The target is a DUF6881 domain-containing protein from Clostridium.

Target sequence: MEYVKYIWIHNFEDEPILIYSELDKERNETRKVEFYKNGKTGCATDRMKHHTFLGLEPMPSIEQINEFEEFFAIPISNEEFEIVWKENAQKIIEKVHQE

Starting minibinder: SRMFSKEEVGEIVDRLRPYAPPLVKTHIPQVKMKKPLMGILYLIAMIVYANLGGDDLERAYRAFLEILRDAGVDAEVSREEFERIFEKVKRRMQ

Co-folded model of the target and the binder:
């Protein structure tokens, strides 16, 4: 597995600004977490969708993503991804119970 | 396979945004970073599924072609190619 985070620079309120992706060896997303300016989050697996869903095509390389001025991508560790996943999956579950 | 410049993809995406509900908008970053026509076709198919559902393929195909034309994308997409794209979209979004 490869783990990537990227920032997307834009001014839209309903589009994500920070994305964490778990990628298989073909670079297909297997898990993702997304963050919005207002603190909204989304997460997804192949069996679960909350405010987002997994991409349909392989993710470009980090070098290719970083050719775009509006994106900034770096590799991250499994440990960093798992912390973000657990914290935000729990947070999303708690918000769903309040509704 | 057809490729678009960064500027062309940006313009197409901006024309599509009014059609896209928030769930579909989450996929805009991956379309913009890839530039090939296929990413745009998936995005339009996602818009169609989100707005019309998947039960009426003829209606979905007509809407897909209309949105493709309105976005300014000069591409011919057969019914068979649409159905392959739309099936993948349905599996991911349902």
């Amino acid at each position: 597995m490869e783990y990537v985070k990227y920032i997307w620079i834009h001014n839209f309120e309903d589009e994500p600004i920070l994305i964490y992706s778990e990628l298989d060896k073909e670079r297909n997303e297997t898990r993702k977490v997304e963050f919005y300016k207002n603190g909204k989050t989304g997460c997804a697996t192949d069996r679960m969708k909350h405010h987002t869903f997994l991409g349909l095509e392989p993710m470009p390389s980090i070098e290719q993503i970083n050719e775009f001025e509006e994106f900034f991508a770096i590799p991250i560790s499994n440990e960093e991804f798992e912390i973000v996943w657990k914290e935000n999956a729990q947070k999303i579950i708690e918000k769903v119970h309040q509704e | 396979s057809r490729m678009f410049s960064k500027e062309e993809v940006g313009e197409i995406v901006d024309r599509l945004r009014p059609y896209a509900p928030p769930l579909v908008k989450t996929h805009i970053p991956q379309v913009k970073m890839k530039k090939p026509l296929m990413g745009i076709l998936y995005l339009i198919a996602m818009i169609v599924y989100a707005n019309l559902g998947g039960d009426d393929l003829e209606r979905a195909y007509r809407a897909f072609l209309e949105i493709l034309r309105d976005a300014g994308v000069d591409a011919e997409v057969s019914r068979e190619e649409f159905e392959r794209i739309f099936e993948k979209v349905k599996r991911r979004m349902q």

All structures here are computed, so every effect on binding is a prediction rather than a measurement.

Q: How is binding affected by changing the binder's glutamine 30 to histidine and arginine 92 to glutamate?

A: Very negatively, the prediction says. Arg92 lies against target Phe53, Leu54 and Leu56 and hydrogen-bonds to that loop's backbone, whereas Glu92 keeps only the Leu56 contact. Position 30 switches its hydrogen bond from target Glu29 to target Lys32. The lost hold on the loop is a plausible cause, though neither change is tested alone.

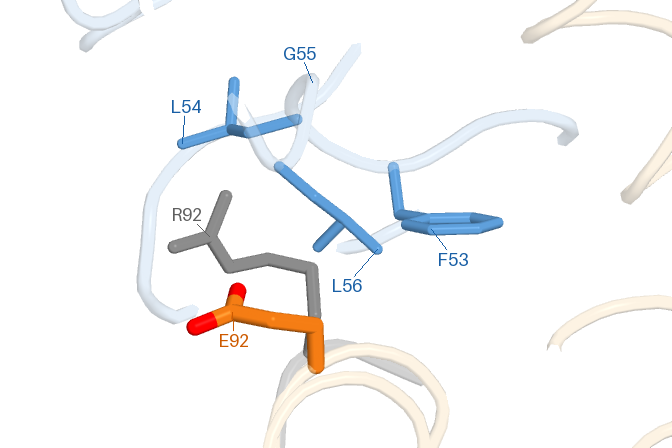
Arginine 92 to glutamate, with the old side chain in gray, the new in orange and target Phe53 through Leu56 in blue. Throughout, dashed lines are the polar contacts of just the one model drawn; some don't hold up in repeat predictions, and the text doesn't count them.

Q: Does changing histidine 27 to threonine and tyrosine 42 to arginine favor binding or disfavor it?

A: It strongly disfavors predicted binding. Position 27 leaves target Phe53 for Leu56 and Glu57, while Arg42 trades aromatic packing for a salt bridge to target Glu57. The binder shifts, and its Leu23 loses touch with target His51 and Thr52.

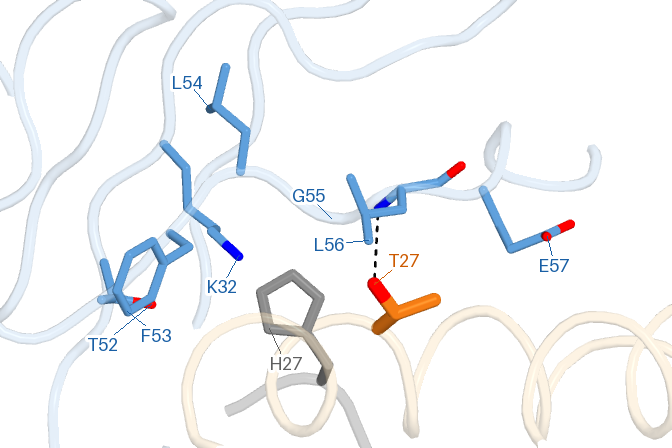
Histidine 27 to threonine, beside target Thr52 through Glu57.

Q: Up, down or flat: where does leucine 23 to arginine send binding?

A: Up, in the model, and this design becomes the reference. Arg23 only grazes target His51, Thr52 and Phe53, where leucine sits snugly, while binder Thr26 gains contact with target Pro16. These contacts don't readily explain the gain.

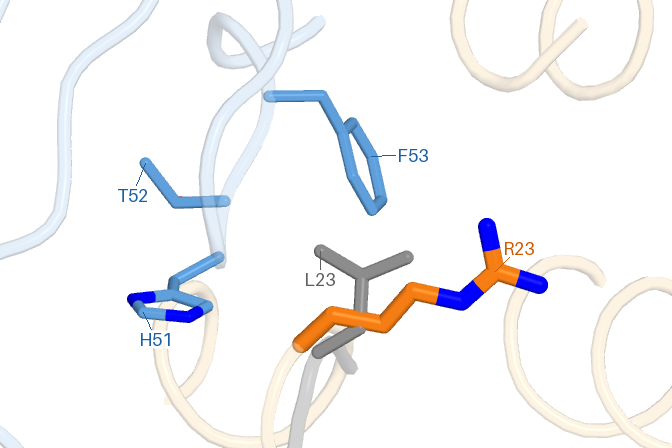
Leucine 23 to arginine, with target His51, Thr52 and Phe53.

Q: True or false: changing the binder's lysine 32 to isoleucine strengthens binding.

A: False; predicted binding gets much weaker. Lys32 rests against target Glu70 and Phe71, forming a salt bridge with the glutamate. Isoleucine cannot make that bridge, but the variant has no reliable pose to confirm this as the cause.

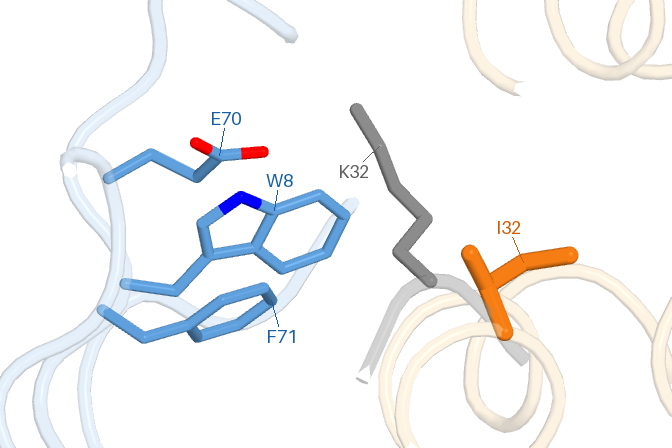
Lysine 32 to isoleucine, near target Trp8, Glu70 and Phe71.

Q: Can isoleucine 28 to valine be regarded as beneficial?

A: No, it is predicted to be highly detrimental. Ile28 presses against target Trp8, and with valine the binder cannot be placed with confidence. The shorter side chain may fail to reach the ring.

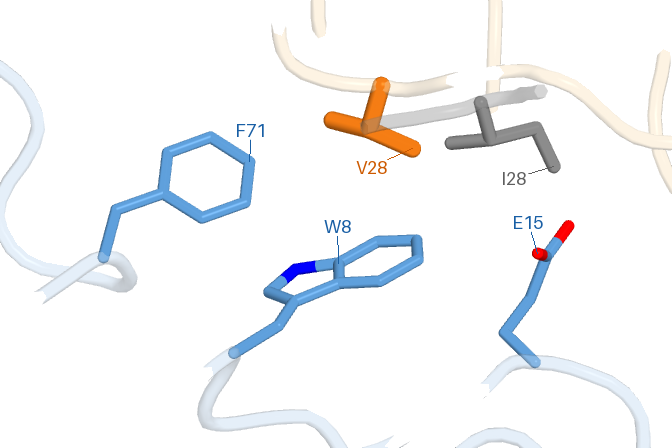
Isoleucine 28 to valine, near target Trp8, Glu15 and Phe71.

Q: What's the verdict on arginine 23 to leucine with histidine 27 to glutamine?

A: Favorable: stronger predicted binding, and a new reference. Leu23 settles back onto target Thr52 and Phe53. Like histidine, Gln27 touches target Phe53 and hydrogen-bonds to its backbone. Gln27 is now the only difference from the starting binder, so it earns the credit over that design, although the contacts don't show why.

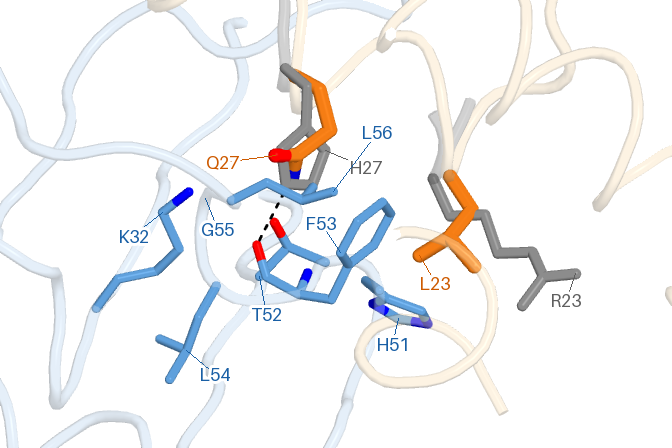
Histidine 27 to glutamine and arginine 23 to leucine, along target His51 through Leu56.

Q: How is binding affected by lysine 25 to glutamate plus methionine 33 to phenylalanine?

A: Negatively, by a wide computed margin. Position 25 loses its salt bridge to target Asp14 and puts a negative charge beside both Asp14 and Glu15. Phe33 keeps methionine's hydrophobic partners and adds target Phe68. Repulsion seems the likelier problem, but the bulky ring could contribute.

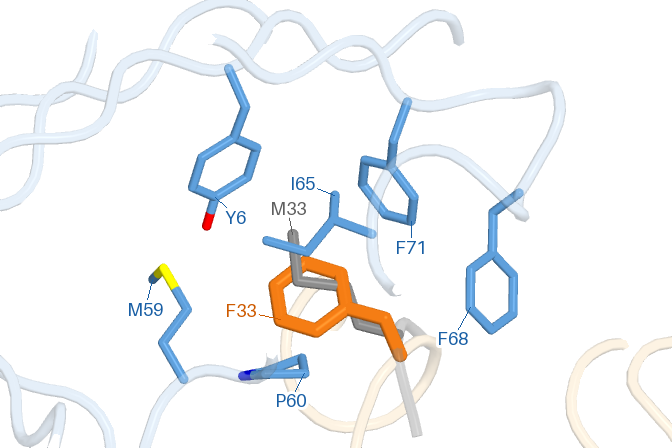
Methionine 33 to phenylalanine, among target Tyr6, Pro60, Ile65, Phe68 and Phe71.

Q: Do arginine 17 to tyrosine and leucine 23 to arginine favor binding or disfavor it?

A: They are predicted to disfavor it heavily, and no dependable pose emerges. Arg17 normally touches target Phe12 and pairs with the charge of Glu15, a pairing tyrosine cannot supply. Since Arg23 helps in an earlier background, suspicion falls on position 17.

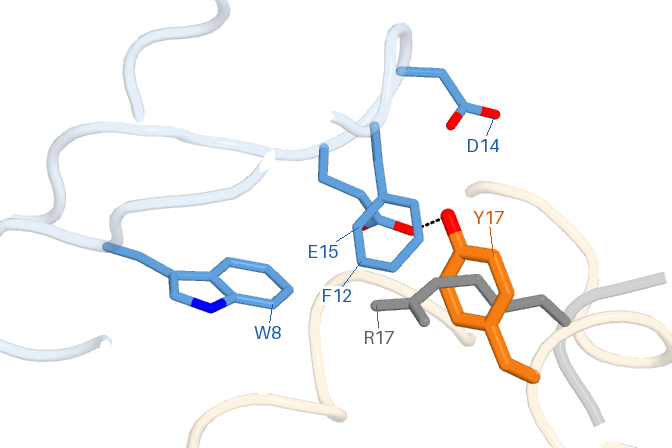
Arginine 17 to tyrosine, near target Phe12, Asp14 and Glu15.

Q: Up, down or flat for arginine 17 to glutamine with tyrosine 42 to histidine?

A: Far down, as modeled. Gln17 still touches target Phe12, but the salt bridge to Glu15 becomes a hydrogen bond. His42 keeps tyrosine's partners, while binder Lys34 loses its bridge to target Glu57. Weaker charge pairing may explain the drop.

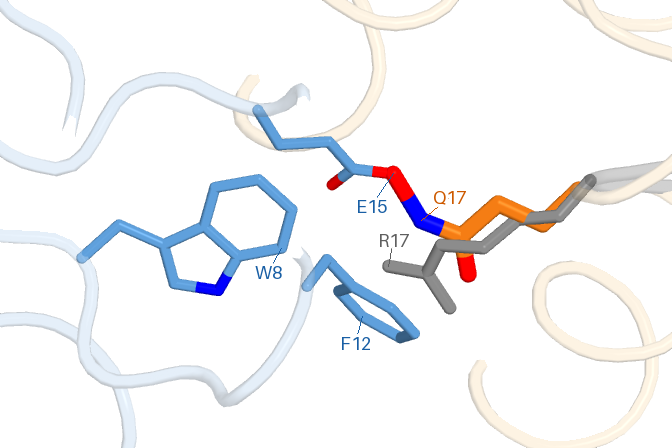
Arginine 17 to glutamine, with target Trp8, Phe12 and Glu15.

Q: True or false: arginine 17 to glycine with leucine 23 to arginine strengthens binding.

A: False; expected binding falls sharply, and the binder's placement is uncertain. Glycine has no side chain to offer target Phe12 or Glu15, and it may also loosen the binder's first helix.

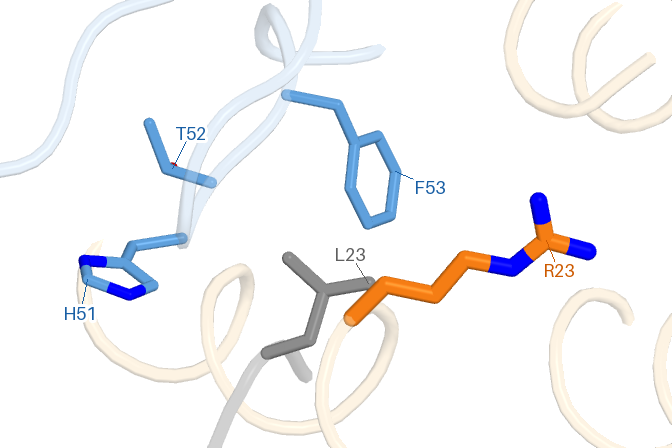
Leucine 23 to arginine, beside target His51, Thr52 and Phe53.

Q: Are glutamine 27 to arginine and lysine 34 to arginine beneficial together?

A: No, they are very detrimental in the prediction. In the reference, Gln27 and Lys34 hydrogen-bond to the target backbone at Phe53 and Pro58, respectively. Larger arginines may not fit, but the modeled complex is too uncertain to tell.

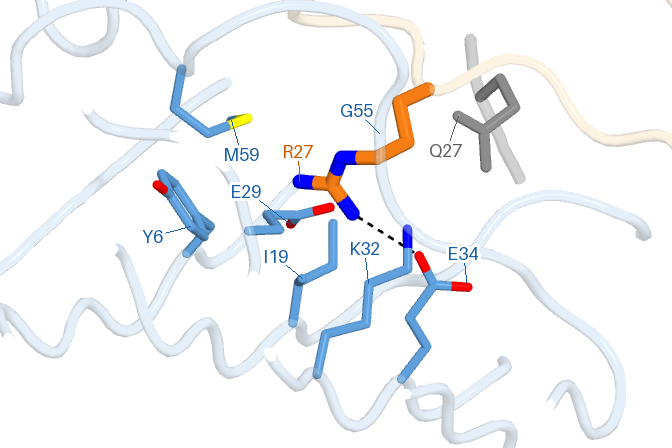
Glutamine 27 to arginine, with target Glu29, Lys32 and Glu34 among the residues drawn.

Q: What's the verdict on lysine 25 to glutamine with tyrosine 42 to histidine?

A: Unfavorable: much weaker predicted binding. Gln25 stays against target Asp14 and Glu15 but gives up the salt bridge. As in the other His42 step, binder Lys34 loses its bridge to target Glu57 while binder Lys88 gains one. Either change could be responsible.

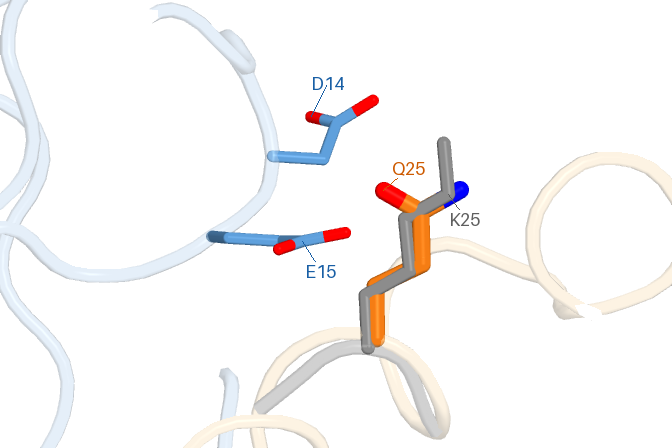
Lysine 25 to glutamine, beside target Asp14 and Glu15.

Q: How is binding affected by tyrosine 42 to tryptophan and methionine 46 to glutamate?

A: Negatively, with a large predicted loss. Trp42 retains target Leu56 but lets go of Glu57. Glu46 hardly reaches target Phe53 and Leu56, which methionine covers, and that greasy patch probably suits a charge poorly.

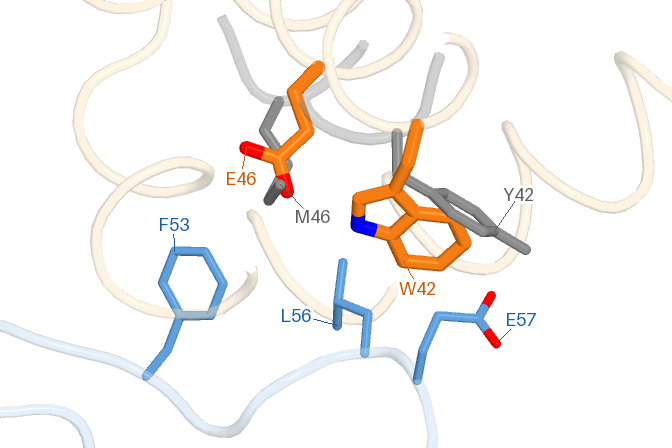
Tyrosine 42 to tryptophan and methionine 46 to glutamate, with target Phe53, Leu56 and Glu57.

Q: Does tyrosine 19 to lysine favor binding or disfavor it?

A: It greatly disfavors modeled binding and leaves no trustworthy pose. Tyr19 has no consistent contact with the target, so the interface offers no explanation. Perhaps the ring supports the binder's own fold.

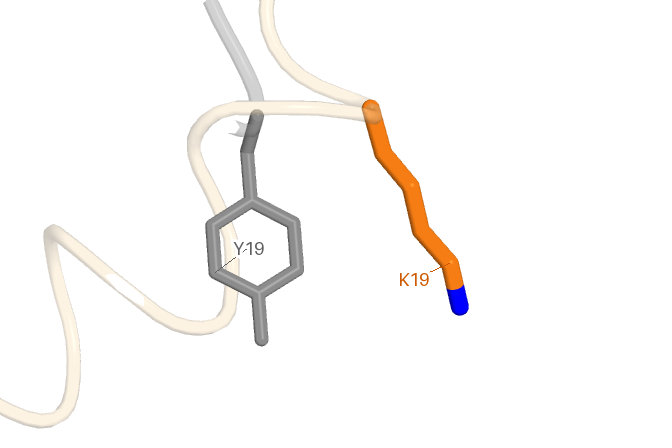
Tyrosine 19 to lysine, with no target residue close enough to draw.

Q: Up, down or flat for methionine 33 to glutamate with glutamine 94 to glutamate?

A: Steeply down, by prediction. Position 94 keeps its backbone hydrogen bond to target Lys49, and Glu33 keeps methionine's neighbors, target Tyr6, Pro60, Ile65 and Phe71. Burying a charge in that hydrophobic pocket is probably costly even with the contacts preserved.

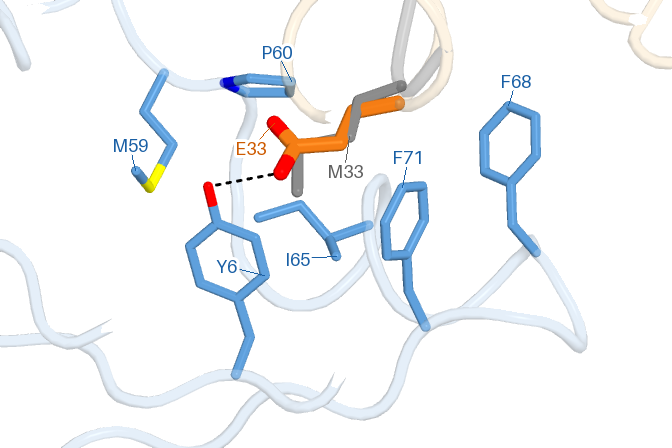
Methionine 33 to glutamate, among target Tyr6, Pro60, Ile65 and Phe71.

Q: True or false: glutamine 30 to glutamate with lysine 88 to arginine strengthens binding.

A: False; predicted binding is essentially unchanged, so the reference stays. Glu30 gains a salt bridge to target Lys32 but replaces a hydrogen bond to target Glu29 with a close like charge, and these effects may cancel. Arg88 engages target Leu56 just as lysine does.

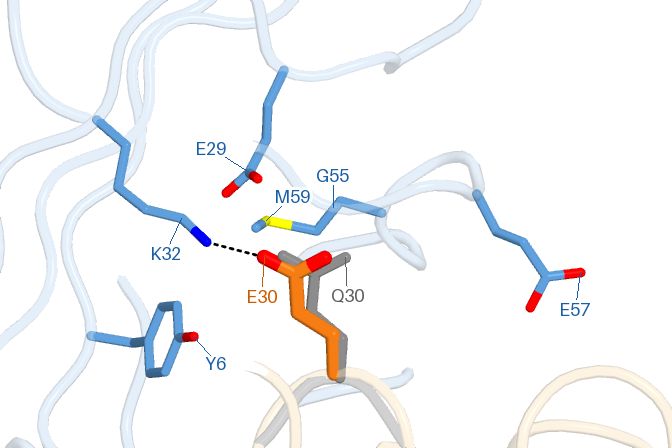
Glutamine 30 to glutamate, near target Glu29 and Lys32.

Q: Can the binder's lysine 32 to isoleucine, with proline 36 to aspartate, be regarded as beneficial?

A: Yes, the pair improves predicted binding and is carried forward. Ile32 gives up target Glu70 and nestles against Phe68 and Phe71. Unlike proline, Asp36 approaches target Glu57, an unpromising meeting of like charges. Better hydrophobic packing may help, yet Ile32 alone fares badly in an earlier reference. Asp36 or the differences at positions 23 and 27 could account for the reversal.

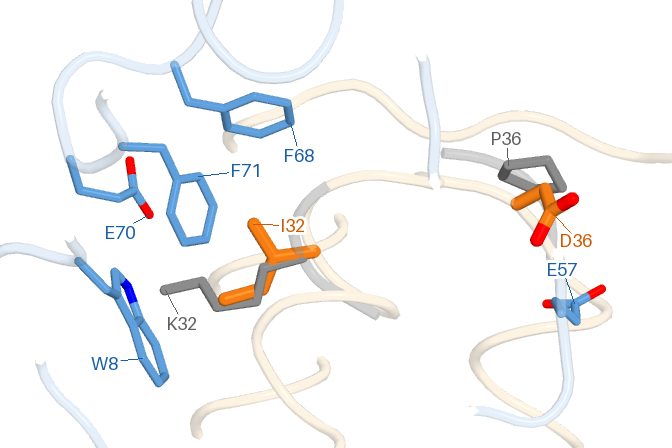
Lysine 32 to isoleucine and proline 36 to aspartate, with target Glu57, Phe68, Glu70 and Phe71.

That design is the best overall, with a confidently modeled interface and far better predicted binding than the start. It carries histidine 27 to glutamine, lysine 32 to isoleucine and proline 36 to aspartate.

Final sequence: SRMFSKEEVGEIVDRLRPYAPPLVKTQIPQVIMKKDLMGILYLIAMIVYANLGGDDLERAYRAFLEILRDAGVDAEVSREEFERIFEKVKRRMQ

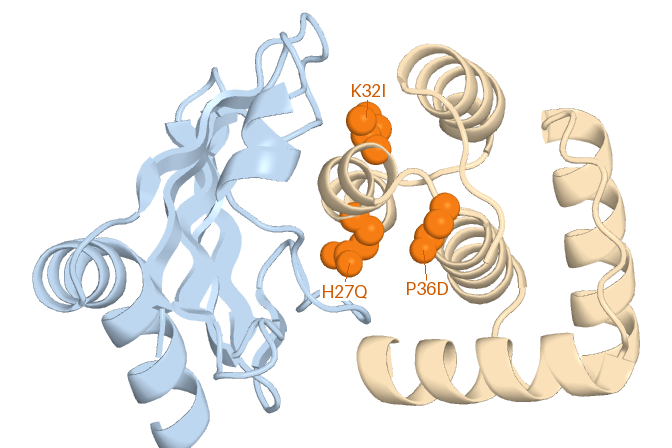
The final complex, with the target in pale blue, the binder in pale orange and side chains that differ from the start as orange spheres.

So what does this target want? The predictions favor a hydrophobic face on the binder's second helix: isoleucine at 28 against target Trp8, methionine at 33 in the pocket around target Ile65 and, in the final background, isoleucine at 32 against target Phe68 and Phe71. Along the target loop from Phe53 to Glu57, they favor glutamine at 27 and appear to favor packing from binder Tyr42 and Met46, plus hydrogen bonds from binder Arg92 to the loop's backbone. Positive side chains at binder positions 17 and 25 seem to suit target Glu15 and Asp14.

The predictions argue against shortening binder Ile28 or replacing binder Tyr19 with lysine. They also discourage removing those positive charges or putting glutamate at 33, 46 or 92, although that evidence comes from paired changes and is less certain for any one position.